# Fitting a helical minibinder to a cyanobacterial DUF86 protein

The site on this DUF86 domain-containing protein from Cyanobacteriota poses a mixed chemical problem. Its helices present methionine, isoleucine and alanine beside acidic side chains and arginines, so a binder has to cover nonpolar surface without stranding the neighbouring charges. Every structure and outcome described here is computed, not measured.

Target sequence: MYDRSLILELLLEVEEAIRRIERRFEDIAQPDDFMASDEGIDRLDAISMMLIAISENIRRIHKIVGDELFDRYPDVNWSDVKGIRNILAHDYFDIDPEEVYQICSTDIAVLKRELEKMRYDIFQA

Starting binder sequence: MSPEEIRRIYIEMIREAPNRRERRELFRELFQLYLEMLKESDDSREVVLVLMRAAEEVLEIEEQ

This is the structural model for those sequences.
Amino acid sequence: MYDRSLILELLLEVEEAIRRIERRFEDIAQPDDFMASDEGIDRLDAISMMLIAISENIRRIHKIVGDELFDRYPDVNWSDVKGIRNILAHDYFDIDPEEVYQICSTDIAVLKRELEKMRYDIFQA
Amino acid sequence: MSPEEIRRIYIEMIREAPNRRERRELFRELFQLYLEMLKESDDSREVVLVLMRAAEEVLEIEEQ
């Protein structure tokens, strides 16, 4: 039996980080928009911080709940989510805007959907 | 020095910096400090929360 209160807090933090990514991605129509202005660069930096936050919280949740729970949501590549931290930490601010654009444009929606299912499954019958 | 104390120091330096390029450089230094803390910490949650708060504060400064 794992600490459901802590898991909920960690999930809600991930959901908030996703909302901030979505807000900062709203005006980005193509990868090059990130580098086209100071505002775009600031958004890229902020989104990257939120990706680190997501990766860290998911790693911590996984450590608490184990593989069995995460294997129930195979539409997300959990290894890729947890690996974002290592990629960003290794090559700090040498981040490829095309990679961030791909994550924001497609992968975030899948993650959001599957985390909502996970939260529902943990806290609802 | 705690993640919260580091945030306060860097946010103050960012508020006082003369231009956007210098503010960005300071924010990126702060981020690097947090990445190092995440590598070393058994309890990453405080670092994550402070990181999320710092990112929003910097964006608010730039929007002023």
């Amino acid at each position: 039996m794992y600490d459901r209160s802590l898991i909920l807090e960690l999930l809600l933090e991930v959901e908030e980080a996703i909302r901030r990514i979505e807000r900062r991605f709203e005006d980005i129509a193509q990868p090059d928009d990130f580098m086209a202005s100071d505002e775009g660069i600031d958004r890229l930096d902020a989104i990257s911080m939120m990706l680190i936050a997501i990766s860290e919280n998911i790693r911590r949740i996984h450590k608490i709940v184990g593989d069995e729970l995460f294997d129930r949501y195979p539409d997300v590549n959990w290894s890729d989510v947890k690996g974002i931290r290592n990629i960003l930490a290794h090559d700090y601010f040498d981040i490829d805007p095309e990679e961030v654009y791909q994550i924001c444009s497609t992968d975030i929606a899948v993650l959001k959907r599957e985390l909502e299912k996970m939260r529902y499954d943990i806290f609802q019958a | 020095m705690s993640p919260e104390e580091i945030r306060r120091i860097y946010i103050e330096m960012i508020r006082e910096a003369p231009n956007r390029r210098e503010r960005r450089e300071l924010f990126r230094e702060l981020f690097q400090l947090y990445l190092e803390m995440l590598k070393e910490s058994d309890d990453s949650r405080e670092v994550v929360l402070v990181l999320m708060r710092a990112a929003e504060e910097v964006l608010e400064i730039e929007e002023q």

The 64-residue binder docks through its second and third helices. Its F27, F31, L51 and A55 gather around target M49, while its arginines reach toward target carboxylates. Each trial mutates the working design, the best so far, and is judged against it.

## Trial 1: K39D and M52V

K39D with M52V gives a predicted loss, and neither is kept. On helix 2, binder D39 forms a salt bridge with target R85, which the lysine only grazed. On helix 3, binder M52 lay across target E16, A17, M50 and A53, whereas valine hardly reaches target R20 and A53. The lost packing may outweigh the new charge pair in this setting.

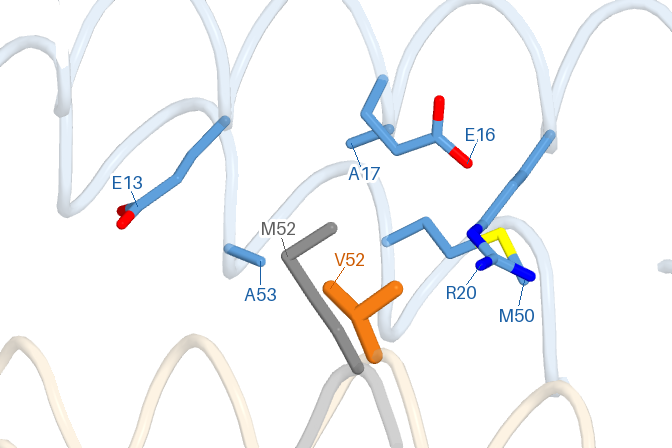
M52V is shown near target E16, A17, R20, M50 and A53, with the old side chain gray, the new one orange and target residues blue. Throughout, dashed lines are the polar contacts of just the one model drawn; only those that persist from model to model count as bonds in the text.

## Trial 2: V48A and V58Y

With V48A and V58Y, the modelled interaction gets weaker, so the starting design stays. Binder A48 keeps valine's contacts with target A53 and E56, and binder Y58 hydrogen-bonds to target D42 from a previously idle position. Elsewhere, binder M52 loses target M50 and binder R45 stops packing against target E9. Those indirect changes may matter, since the mutated sites show no obvious cost.

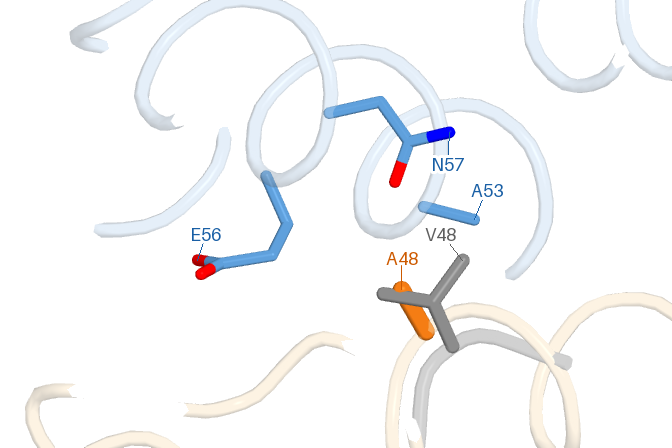
V48A is shown beside target A53, E56 and N57.

## Trial 3: L49V and E62D

L49V and E62D are expected to hurt badly and are dropped. The shorter binder V49 scarcely meets target E13, and binder D62 leaves a negative charge near target D42, just as glutamate did. Binder A55 and L59 also lose their packing against target M49 and D42, respectively, suggesting that helix 3 sits less snugly.

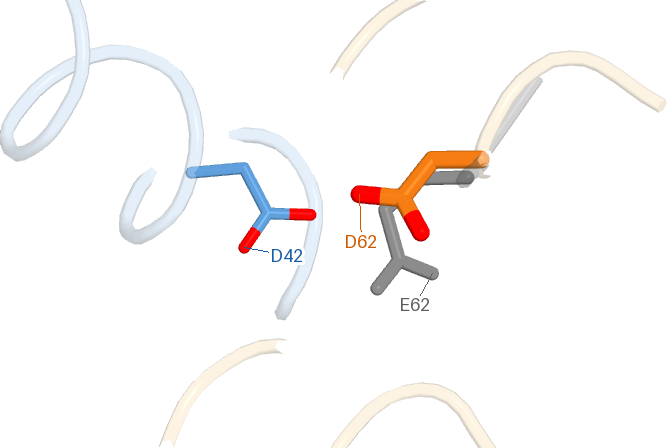
E62D is shown next to target D42.

## Trial 4: L35A and R45K

Combining L35A with R45K produces a large predicted loss, leaving the working design unchanged. Binder A35 still touches target A89 but no longer reaches I52. Binder K45 preserves the salt bridges to target E9 and E13 without arginine's packing against E9 and L10. Reduced packing is a plausible cause, though this pair cannot show which position matters.

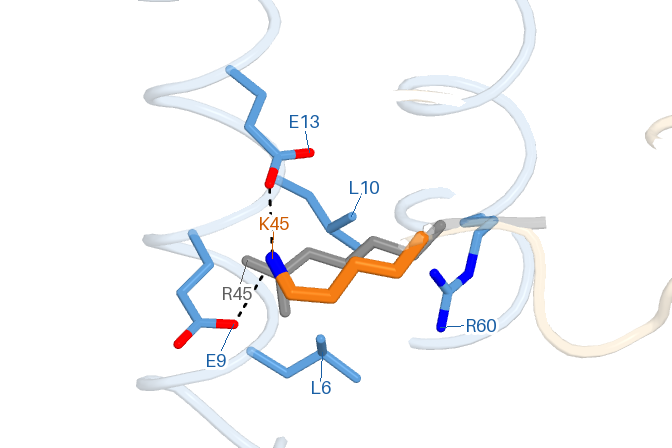
R45K is shown among target L6, E9, L10 and E13.

## Trial 5: M52D and E56Y

The M52D, E56Y variant is expected to be a far weaker binder and is discarded. It has no reliable docked structure, so only the old contacts guide interpretation. Aspartate would bring charge to the nonpolar patch of target A17, M50 and A53, while tyrosine would forfeit binder E56's salt bridge to target R24.

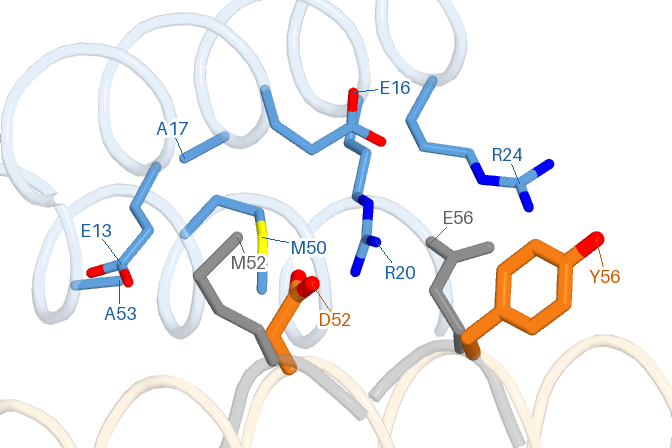
M52D and E56Y are laid onto the earlier design's pose, near target A17, R20, R24, M50 and A53.

## Trial 6: R24A and L51K

R24A and L51K make the modelled interaction much weaker, and both are left behind. The variant cannot be placed with confidence. Alanine removes the group through which binder R24 paired with target D38 and D42, and lysine puts a charge where binder L51 rested on target M49. Either could be costly.

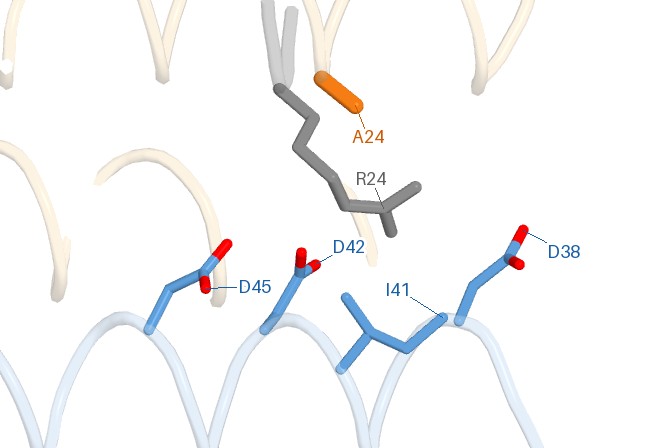
R24A is shown with target D38, I41, D42 and D45.

## Trial 7: F31L and R45Y

A large predicted loss follows F31L and R45Y, so neither carries forward. The binding geometry is again uncertain. Binder F31 had nestled among target M49, I52, Y92 and F93, a surface that leucine may fill poorly. Tyrosine also cannot reproduce binder R45's salt bridges to target E9 and E13, but the two effects are not separated here.

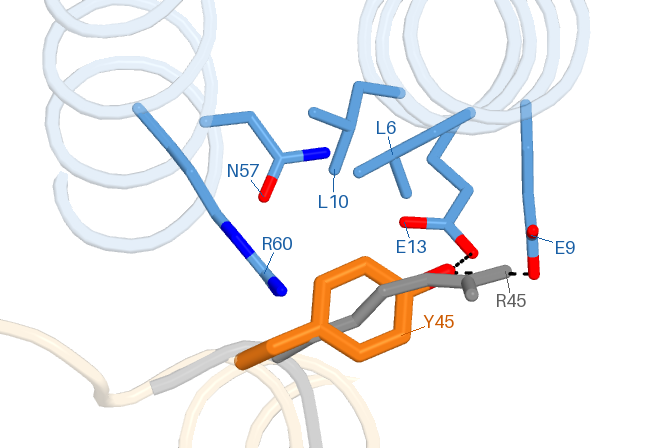
R45Y is shown near target L6, E9, L10 and E13.

## Trial 8: R24Y and E56W

R24Y together with E56W is expected to hurt severely, and the working design stands. No dependable pose emerges. Binder R24 had paired with target D38 and D42, and binder E56 with target R24. Bulky, neutral rings probably suit these charged surroundings less well than flexible side chains of complementary charge.

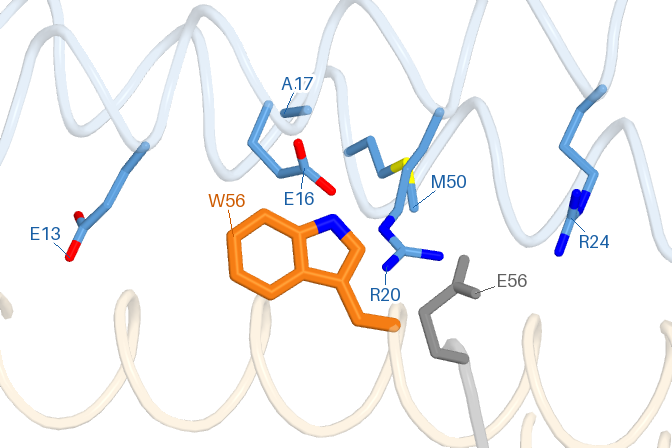
E56W is shown near target A17, R20, R24 and M50.

## Trial 9: L51M and M52V

L51M with M52V gives a predicted gain, and both enter the working design. Binder M51 retains target M49 and extends to I52, while binder V52 trades methionine's broad footprint for contact with target A17. Binder F27 and A55 pick up target A46, and binder F31 picks up S48, although these contacts also appeared in trial 1. Flexible methionine at 51 may complement the smaller residue at 52, but neither is tested alone.

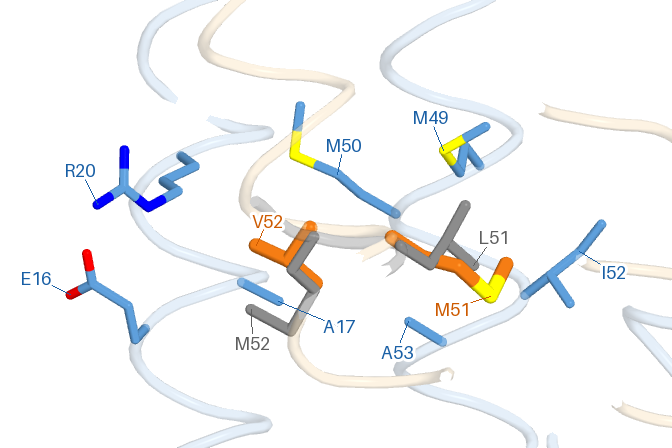
L51M and M52V are shown with target A17, M49, M50, I52 and A53.

## Trial 10: F31V and L49N

After F31V and L49N, the modelled interaction gets far weaker, and the pair is rejected. Binder V31 holds target M49 and F93 but loses S48 and I52. Binder N49 replaces packing against target E13 with a hydrogen bond. Meanwhile, binder R24 leaves target D38 and D42 for D45, so the cost may combine poorer filling of the centre with rearranged salt bridges.

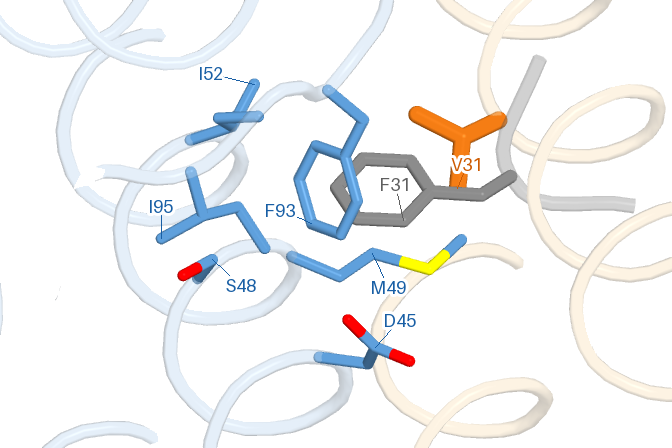
F31V is shown among target S48, M49, I52, F93 and I95.

## Trial 11: K39D and S44T

K39D and S44T are expected to help, and both are adopted. Binder D39 again pairs with target R85, and binder L35 gains a backbone hydrogen bond with that arginine. Binder T44 gives up serine's hydrogen bond and packing with target E56 and only brushes R60. The charge pair is the more apparent benefit, although trial 1 shows that it does not guarantee a gain.

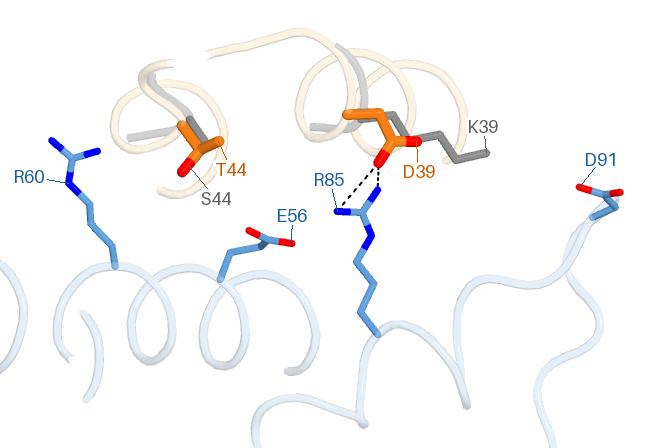
S44T and K39D are shown with target E56, R60, R85 and D91.

## Trial 12: F31L and L49F

The F31L, L49F variant is expected to be a much weaker binder and is set aside. Binder L31 touches target M49, I52 and Y92 but loses S48, F93 and I95, while binder F49 makes little contact with target E13. Binder R24 again switches from target D38 and D42 to D45. Every replacement of F31 has accompanied a large loss, which suggests that the ring matters, though each came with another mutation.

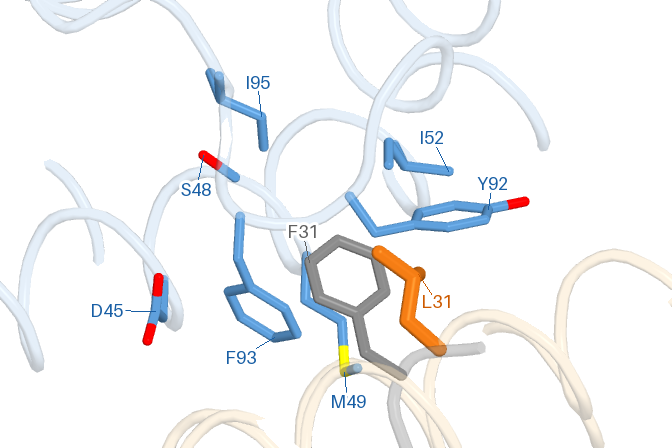
F31L is shown among target S48, M49, I52, Y92, F93 and I95.

## Trial 13: V48A and V58Y

With V48A and V58Y, the modelled interaction gets stronger, and both join the working design. Binder Y58 packs against and hydrogen-bonds to target D42. Binder A48 keeps target A53 but releases E56, which binder T44 now engages through packing and a hydrogen bond. Binder D43 loses its salt bridge to target R60.

This same pair gave a loss in trial 2, so its effect depends on the mutations adopted since. Perhaps alanine leaves room for the threonine now at binder position 44.

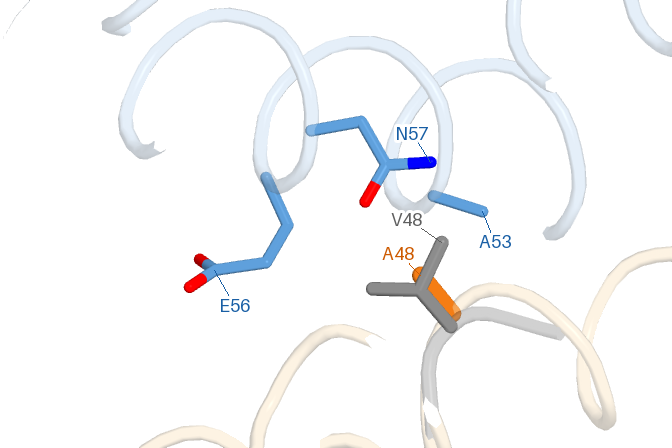
V48A is shown beside target A53, E56 and N57.

## Trial 14: D42E and R45E

D42E and R45E leave predicted binding about the same and are not retained. Binder position 42, in a loop, goes from grazing target R60 to having no stable partner. Binder E45 faces target E9 and E13 with like charge instead of salt bridges, but packs against target L10 and R60, and binder D43 regains its bridge to R60. Either these changes compensate, or the original salt bridges contribute little.

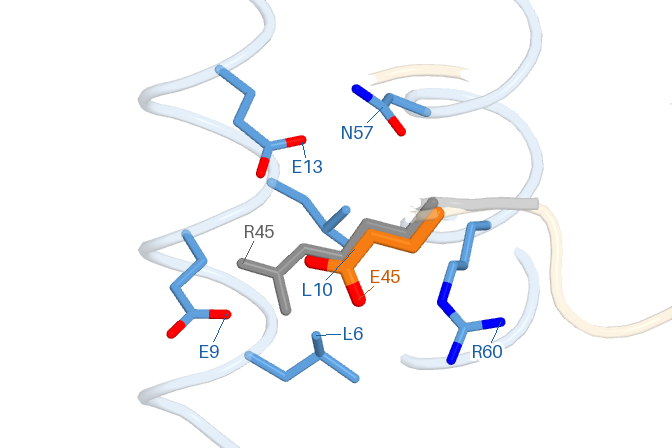
R45E is shown near target E9, L10, E13 and R60.

## Trial 15: T44Y and E62K

T44Y plus E62K is expected to hurt, so the working design stays. Binder K62 turns a like-charge encounter with target D42 into a salt bridge. Binder Y44, however, loses threonine's hydrogen bonds to target E56 and R60 and only skims them. A compact hydroxyl side chain here may be worth more than the added charge pair.

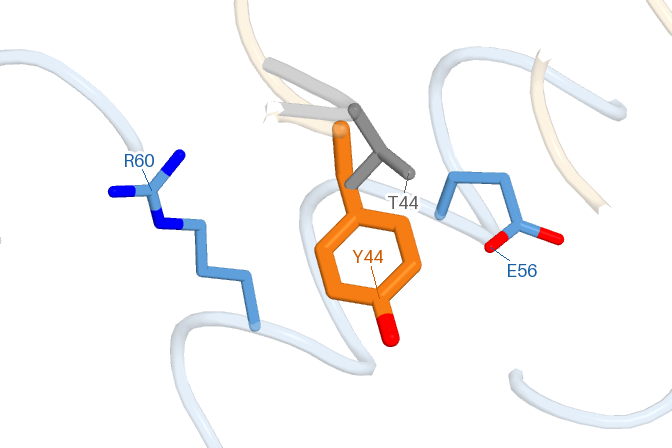
T44Y is shown beside target E56 and R60.

## Trial 16: R45Y and A54F

The modelled interaction is essentially unchanged by R45Y and A54F, and neither is kept. Binder Y45 gives up the salt bridges but hydrogen-bonds to target E9 and packs against E9 and L10. Binder F54 reaches target M49 as binder Y34 loses it, and binder M51 loses target A53, perhaps an even exchange. Tolerance of tyrosine here points toward F31L as the problem in trial 7, although the backgrounds differ.

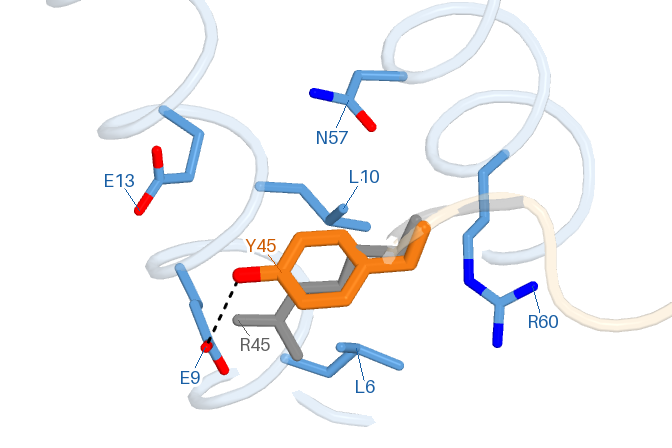
R45Y is shown with target L6, E9, L10 and E13.

## Trial 17: R24H and V52L

R24H and V52L bring a predicted loss and are not carried forward. Binder L52 adds target A53 to valine's contacts with A17 and M50. Binder H24 hydrogen-bonds to target D45 but loses arginine's hold on D38, I41 and D42. Histidine, shorter and mostly neutral, probably cannot replace that network, even though binder R20 gains a salt bridge to target D38.

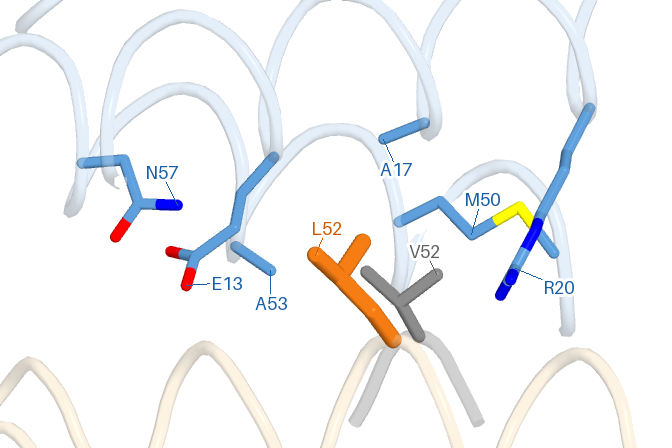
V52L is shown near target A17, R20, M50 and A53.

## The final design and what this target favors

The best design is the one from trial 13, carrying K39D, S44T, V48A, L51M, M52V and V58Y. It is expected to be a far stronger binder than the start, and its interface is confidently predicted.

Final binder sequence: MSPEEIRRIYIEMIREAPNRRERRELFRELFQLYLEMLDESDDTREVALVMVRAAEEYLEIEEQ

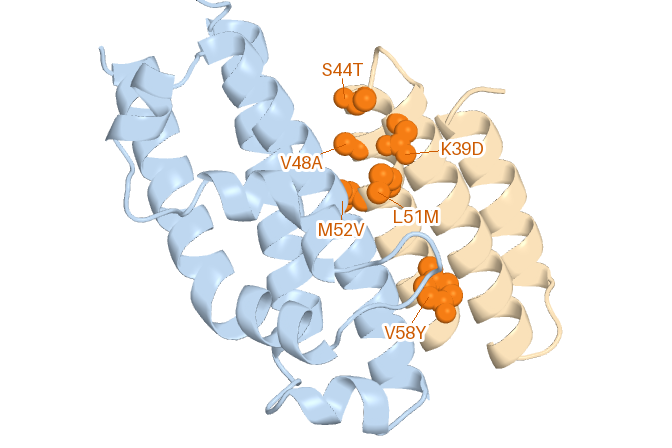
The whole final complex is shown with the target pale blue, the binder pale orange and the side chains that differ from the start as orange spheres.

The predictions favor a nonpolar centre over target A46, M49, M50, I52 and A53. Binder F27, F31, L35, M51 and A55 supply it, with the ring of F31 also reaching target F93 and I95. Small residues at binder positions 48 and 52 fit alongside, depending on their neighbours. Leucine is the safest choice at binder position 49, where every replacement accompanied a large predicted loss.

Around that centre, the models favor matched polar partners: binder R24 for target D38 and D42, binder D39 for target R85, and binder E56 for target R20, R23 and R24. A compact hydroxyl side chain at binder position 44 suits target E56 and R60, and tyrosine at binder position 58 suits target D42. Binder position 45 appears more permissive than its salt bridges suggest.

Because the mutations came in pairs, these assignments remain inferences. Taken together, the predictions argue against shrinking binder F31 or L35, placing charge at binder positions 51 or 52, removing the charges of binder R24 or E56, and putting a bulky ring at binder position 44.